Designing a minibinder against a 16S rRNA methyltransferase

The target is 16S rRNA (cytosine(1402)-N(4))-methyltransferase from Flavobacteriia.

Target sequence: MSGRKSFLRNFWKEKKMVGAMSPSSPFLAKKMLKSIDFKTVRVIVELGPGTGVFTRKMLEQLHPEGVLLVFELNDNFMQLLQKEFTDPRVHLIHDSAEKIGEYLAKFGYSKADVVLSSLPLANFPIELKNRILQESHNVMTDNSLYVQFQYSLNAKKSIKSMFSEVAITFTPANFPPAFVYTCKK

Starting binder sequence: MTLEEIFEMYKIMFPGMSDEKTEKYAKLALKNIEALETGDEEKIKEKEKIFLENYEEIQKYFEKFLLQ

This is the structural model for those sequences.
């Protein structure tokens, strides 16, 4: 059996701290990124990328003048991200996703075109979940997208209460199967 | 991905689920992957719908895994 099976076992055992790590699903990535028009998007905020699967795919398409702010609290994931992502358009932020607006302002931006989240919202205390959703909403414009995957619909009510338009799609071609929320402000 | 690989991953992700049910959903997952490889959007939607119609009953095993 390959090292991929061992990786999945270790990932699931440690999921309590970080829910956003899947090494294997190009299909989830495709659904997550499908609505993003990389020709017009300049400012992307990513929350909880884990090992950076979506980070990598977004950077490959990011406009030369664009920026990608990446929030990751896990020390091990941050170290991995720092080794891989040396592109000057990428800003790795070892801090809470509650501080999106603070760091956007620090880098000279007031709004984000996309907020893409791999955070396990269903597992967060409700106050933390609400603060992150509110902060994400606060930095969006009417043309911005909030994109979130979850392994359940348990956060559906919270997400629908925060955003004006919420589209939910599903892929069983991810392990585990995943729901993708694509939201307008 | 092979059926056997999907089956082994589902055994880990859905602890306590019977081997019969695990194989059923692994086969459905494989059919979804095969549909995605064709690029046929109608076939993809059909396979996603079939999987999703039954997903609620096994999601409880995944939630148990998350709580361990």

All structures and outcomes here are computed predictions, and none has been measured.

Round 1. The binder receives M9K/L30K. In helix 1, M9 lies against target L8 and F175, while L30 in helix 2 has no lasting contact. The pair is predicted to be beneficial and becomes the parent, the design on which further mutations are made. The pose shifts, and K9 keeps F175, trades L8 for target A20 and hydrogen-bonds to the A20 backbone. Lysine may fit because it combines a nonpolar stem with a polar tip, but its effect cannot be separated from that of K30, which stays off the target.

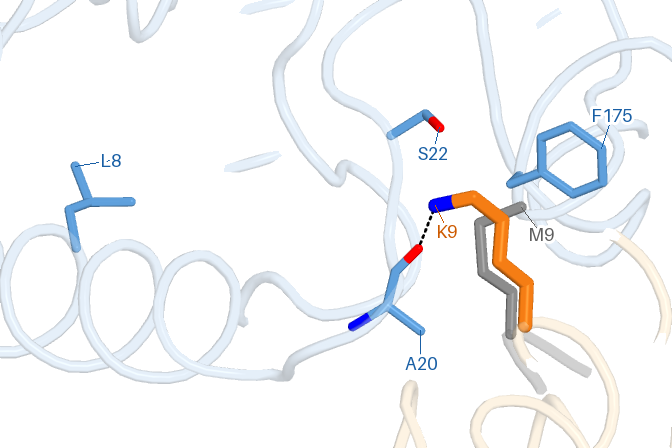
Binder M9K beside target L8, A20, S22 and F175, with the old side chain gray, the new one orange and target residues blue. These views use one predicted model apiece and draw its polar contacts as dashes; some don't hold up in repeat predictions, and the text doesn't count them.

Round 2. E48R changes a helix 3 glutamate that forms a salt bridge with target K31. Computed binding goes down sharply, and the binder can no longer be placed reliably. The likely cause is charge reversal, which turns attraction to the lysine into repulsion.

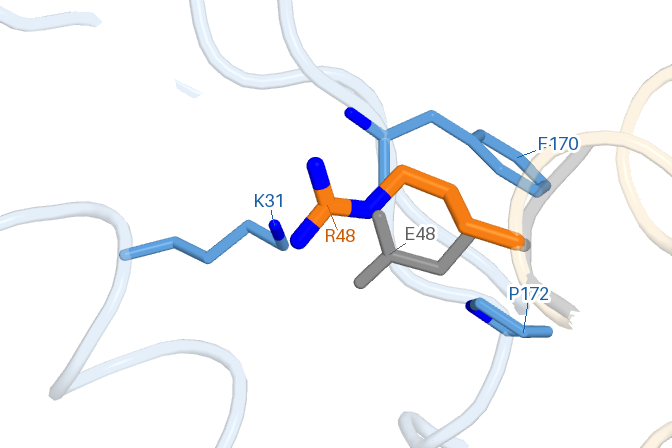
Binder E48R, laid onto the parent's pose, with target K31, F170 and P172.

Round 3. I33A/L36M alters helix 2, where I33 touches target A173 and L36 meets target F27. The pair is predicted to be strongly deleterious, leaving no dependable pose. Alanine removes nonpolar bulk and methionine adds flexibility, so either could loosen this helix's fit.

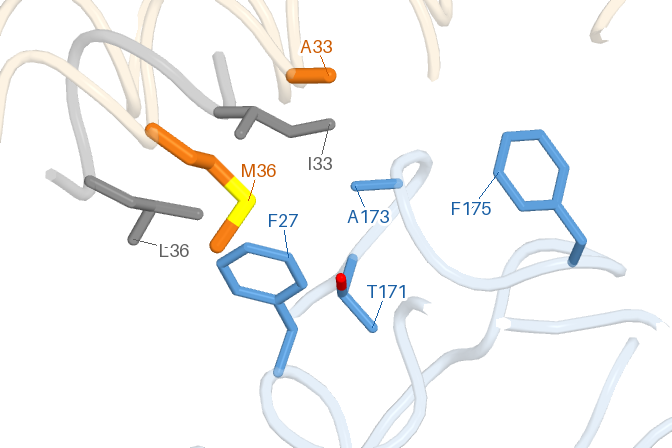
Binder I33A/L36M with target F27, T171, A173 and F175.

Round 4. K9M/E48D/F62I changes the lysine at target A20 and F175, the partner of target K31, and a helix 3 ring resting on target Y151 and P176. Computed binding falls steeply, and the arrangement of the complex becomes uncertain. Aspartate keeps the charge but may not reach K31, although losing the lysine's hydrogen bond or the ring could also matter.

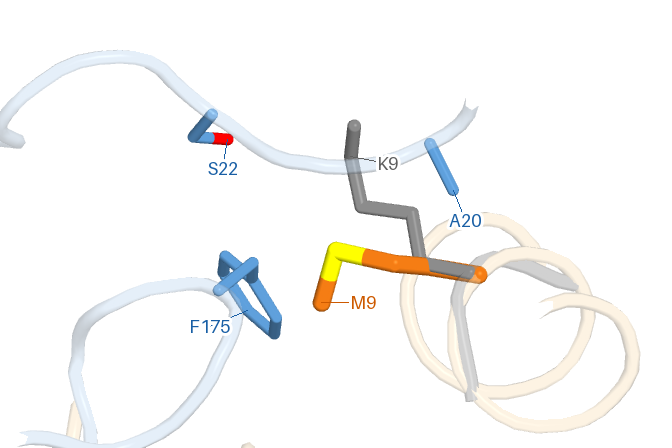
Binder K9M, laid onto the parent's pose, with target A20, S22 and F175.

Round 5. E48P/L52A replaces two helix 3 residues, one paired with target K31 and the other nestled against target F170 and F179. The predicted effect is strongly deleterious, and no trustworthy pose emerges. Proline removes the charge and may distort the helix, while alanine probably leaves a gap beside the two rings.

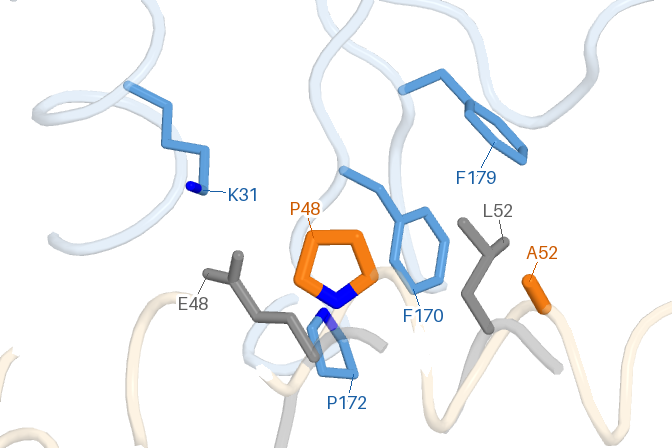
Binder E48P/L52A, laid onto the parent's pose, with target K31, F170, P172 and F179.

Round 6. I6Y/A29Y introduces two tyrosines. I6 in helix 1 contacts target F175, and A29 in helix 2 only grazes target P172. Computed binding goes down. In a shifted pose, Y29 lies against target P172 and A173, and binder E48 also reaches P172, but Y6 has no stable contact. The added packing may not make up for the loss at F175.

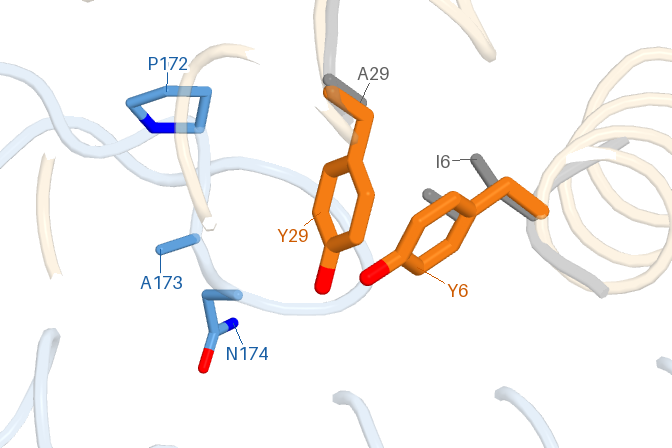
Binder I6Y/A29Y with target P172, A173 and N174, the parent laid onto the new pose.

Round 7. In Y10M/M13Y/E48W, both original helix 1 residues touch target F175, M13 also touches target P176, and E48 pairs with target K31. The set is predicted to be highly deleterious, with the binder's position unresolved. Tryptophan cannot form the salt bridge, which may be explanation enough, though the helix 1 changes could contribute.

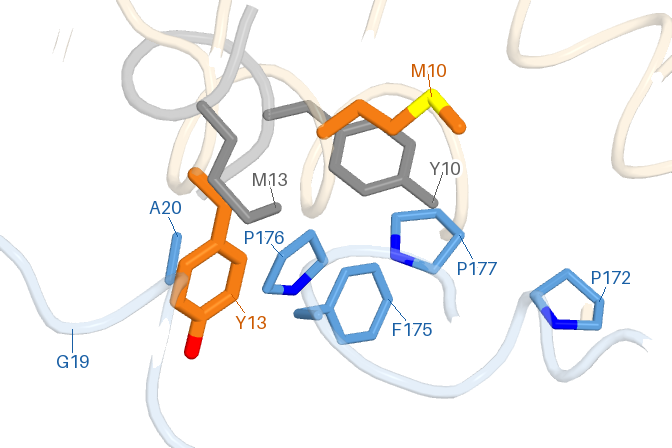
Binder Y10M/M13Y with target G19, A20, P172, F175, P176 and P177.

Round 8. N32F/L52M/F62L changes N32 in helix 2, beside target P172, along with L52 at target F170 and F179 and F62 at target Y151 and P176. Computed binding drops far below the parent's. The pose shifts, yet all three positions keep their partners. F32 gains target A173 as binder I33 loses it, and binder Y55 and Q59 gain hydrogen bonds to the target backbone. These contacts do not explain the drop.

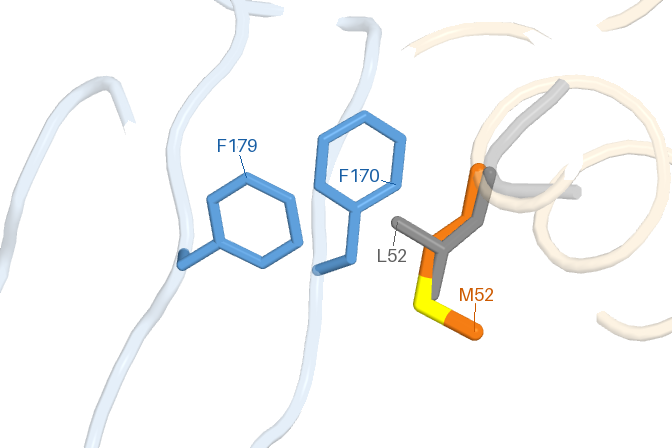
Binder L52M with target F170 and F179, the parent laid onto the new pose.

Round 9. M1R/F14Y alters two binder loop residues: M1 rests on target F175, and F14 brushes target P177. The prediction is strongly deleterious. R1 and Y14 make the same contacts as their predecessors, so the cause is unclear. Perhaps more polar side chains suit this nonpolar surface poorly.

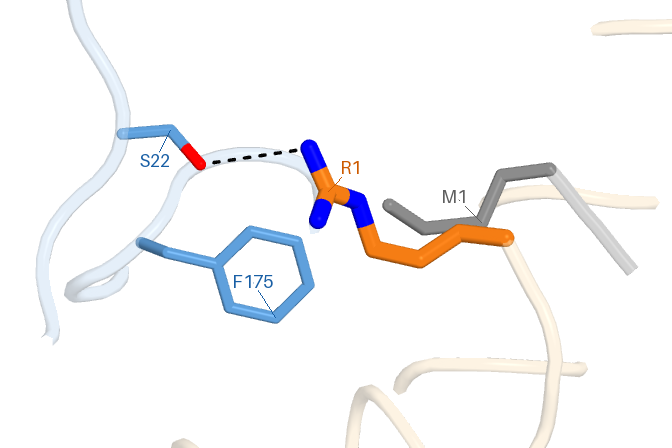
Binder M1R with target S22 and F175.

Round 10. Y55F removes the hydroxyl from a helix 3 ring that sits against target F170, P177 and F179. Computed binding goes down. F55 retains all three partners, so the hydroxyl seems to contribute something that the contacts do not reveal.

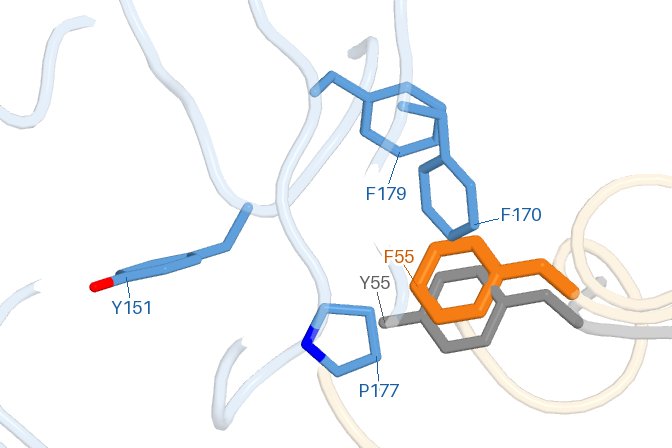
Binder Y55F with target Y151, F170, P177 and F179.

Round 11. L36R/E63S/L67M changes the leucine at target F27 and two helix 3 residues: E63, which skims target S152 and N154, and L67, which has no regular partner. A large fall in computed binding follows, with no reliable pose. Arginine is a plausible cause, since it puts a positive charge at a nonpolar contact near target K31, but it is not tested alone.

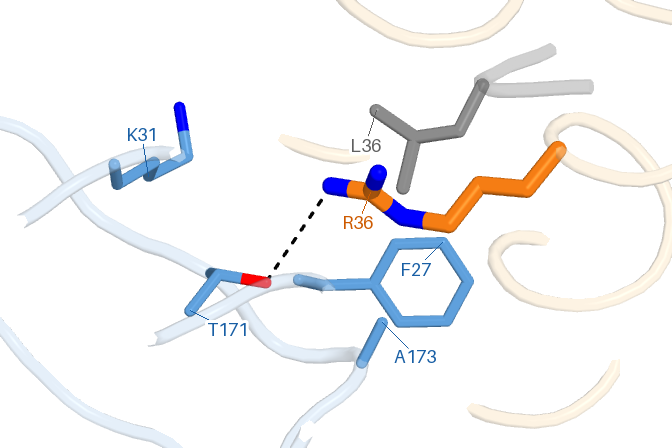
Binder L36R with target F27, K31, T171 and A173.

Round 12. L36I swaps the leucine at target F27 for its isomer. The mutation is predicted to be neutral and is not kept. I36 still meets F27, suggesting that a similar nonpolar side chain serves about equally well. Binder E41 gains a salt bridge with target K34 and binder F65 reaches target M21, without a clear net benefit.

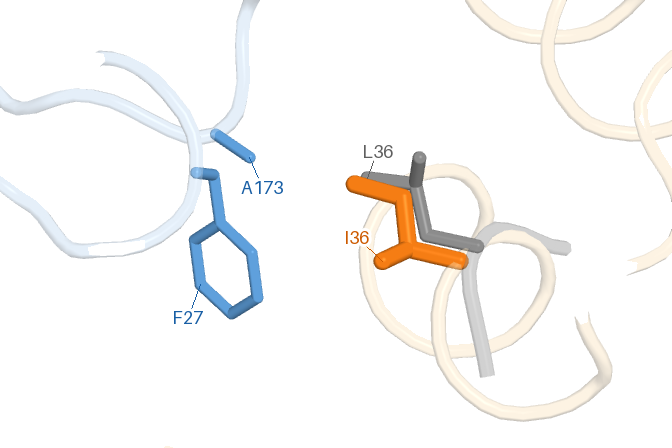
Binder L36I with target F27 and A173.

Round 13. L36I/Y55F/L67K revisits L36 at target F27, Y55 at target F170, P177 and F179, and the unengaged L67. The combination is predicted to be deleterious. I36 keeps F27, F55 loses F170, and K67 finds no lasting partner. Given rounds 10 and 12, Y55F is the likeliest cause.

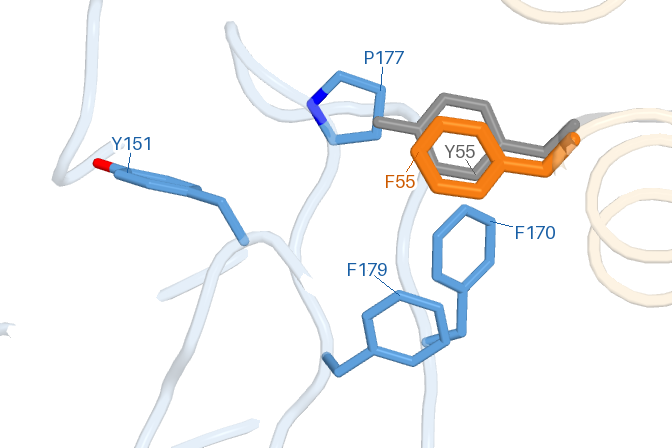
Binder Y55F among target Y151, F170, P177 and F179.

Round 14. F51S replaces a helix 3 ring that contacts target F170, P172 and P177. Computed binding plunges, and the complex has no well-defined pose. A small, polar serine probably cannot fill the hydrophobic space among these three residues.

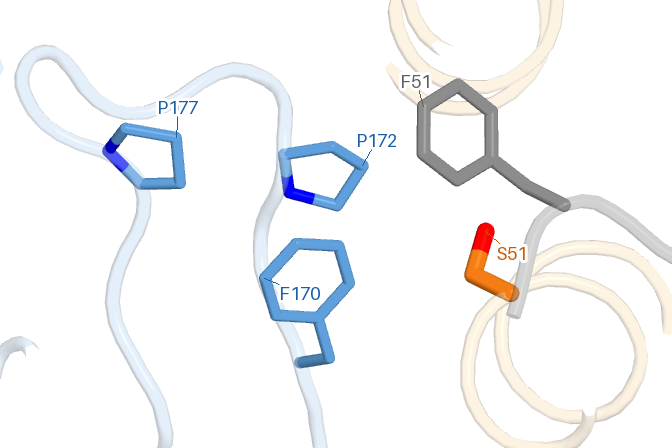
Binder F51S with target F170, P172 and P177.

Round 15. A29S adds a hydroxyl to the helix 2 alanine that grazes target P172. Computed binding goes up, and S29 joins K9 and K30 in the parent. The serine only lightly touches target P172 and F175. Elsewhere, binder M13 gains target P177, the backbone of binder L67 hydrogen-bonds to target N123, and binder Q68 bonds to the backbone of target S118. The benefit may be indirect, with a small residue here letting other parts settle.

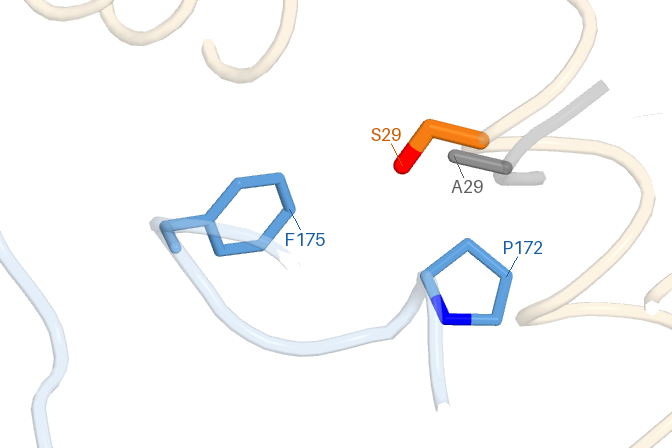
Binder A29S with target P172 and F175.

Round 16. In E23L/F62L/L67K, E23 of helix 2 has no persistent contact, F62 touches target Y151 and P176, and the L67 backbone bonds to target N123. The set is predicted to be beneficial and is kept. L62 retains P176 while binder L66 takes over Y151. Neither L23 nor K67 engages the target steadily, and the contacts just gained by binder M13 and Q68 disappear. The contacts do not readily explain the gain, and no single mutation can take the credit.

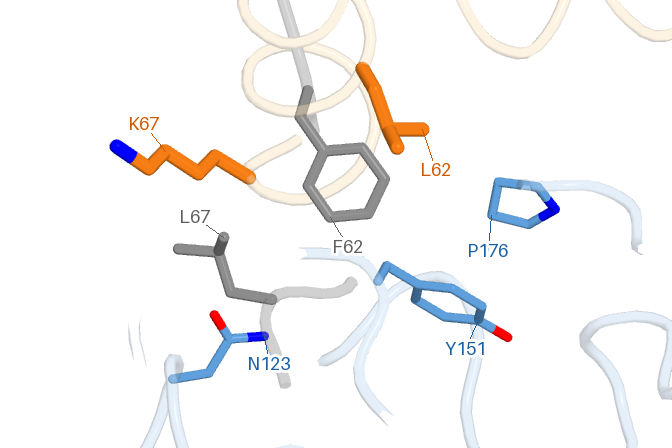
Binder F62L/L67K with target N123, Y151 and P176.

The best design is that of round 16, which carries M9K/E23L/A29S/L30K/F62L/L67K. Its computed binding is far better than the starting binder's, and its interface is modelled with confidence.

Final binder sequence: MTLEEIFEKYKIMFPGMSDEKTLKYAKLSKKNIEALETGDEEKIKEKEKIFLENYEEIQKYLEKFLKQ

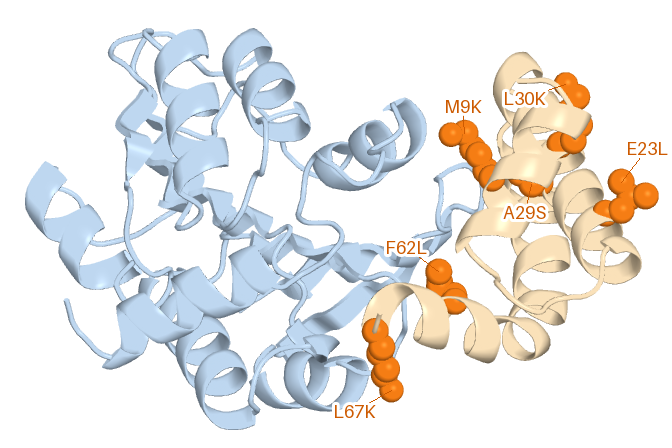
The final complex, with the target pale blue, the binder pale orange and side chains that differ from the start as orange spheres.

The predictions favor a binder that covers the target's phenylalanines and prolines from F170 to F179 with mostly nonpolar side chains and offers target K31 a glutamate. On binder helix 3, single mutations support E48 for that salt bridge, the ring of F51 for packing, and tyrosine over phenylalanine at 55. Binder L52 adds cover for target F170 and F179, while L62 and L66 meet target P176 and Y151, respectively.

Binder M1, I6, K9, Y10 and M13 surround target F175 with rings and largely nonpolar chains. The K9 hydrogen bond is absent from the final model, but its packing remains. On helix 2, N32 lies against target P172, and the predictions favor a small serine at 29 and leucine or isoleucine at 36, facing target F27.

The clearest things to avoid are a positive charge at binder position 48, a small polar residue at 51 and loss of the hydroxyl at 55. Arginine at 1 or 36, tyrosine at 6 or 29 and alanine at 33 or 52 are also suspect, though each appears only alongside other mutations.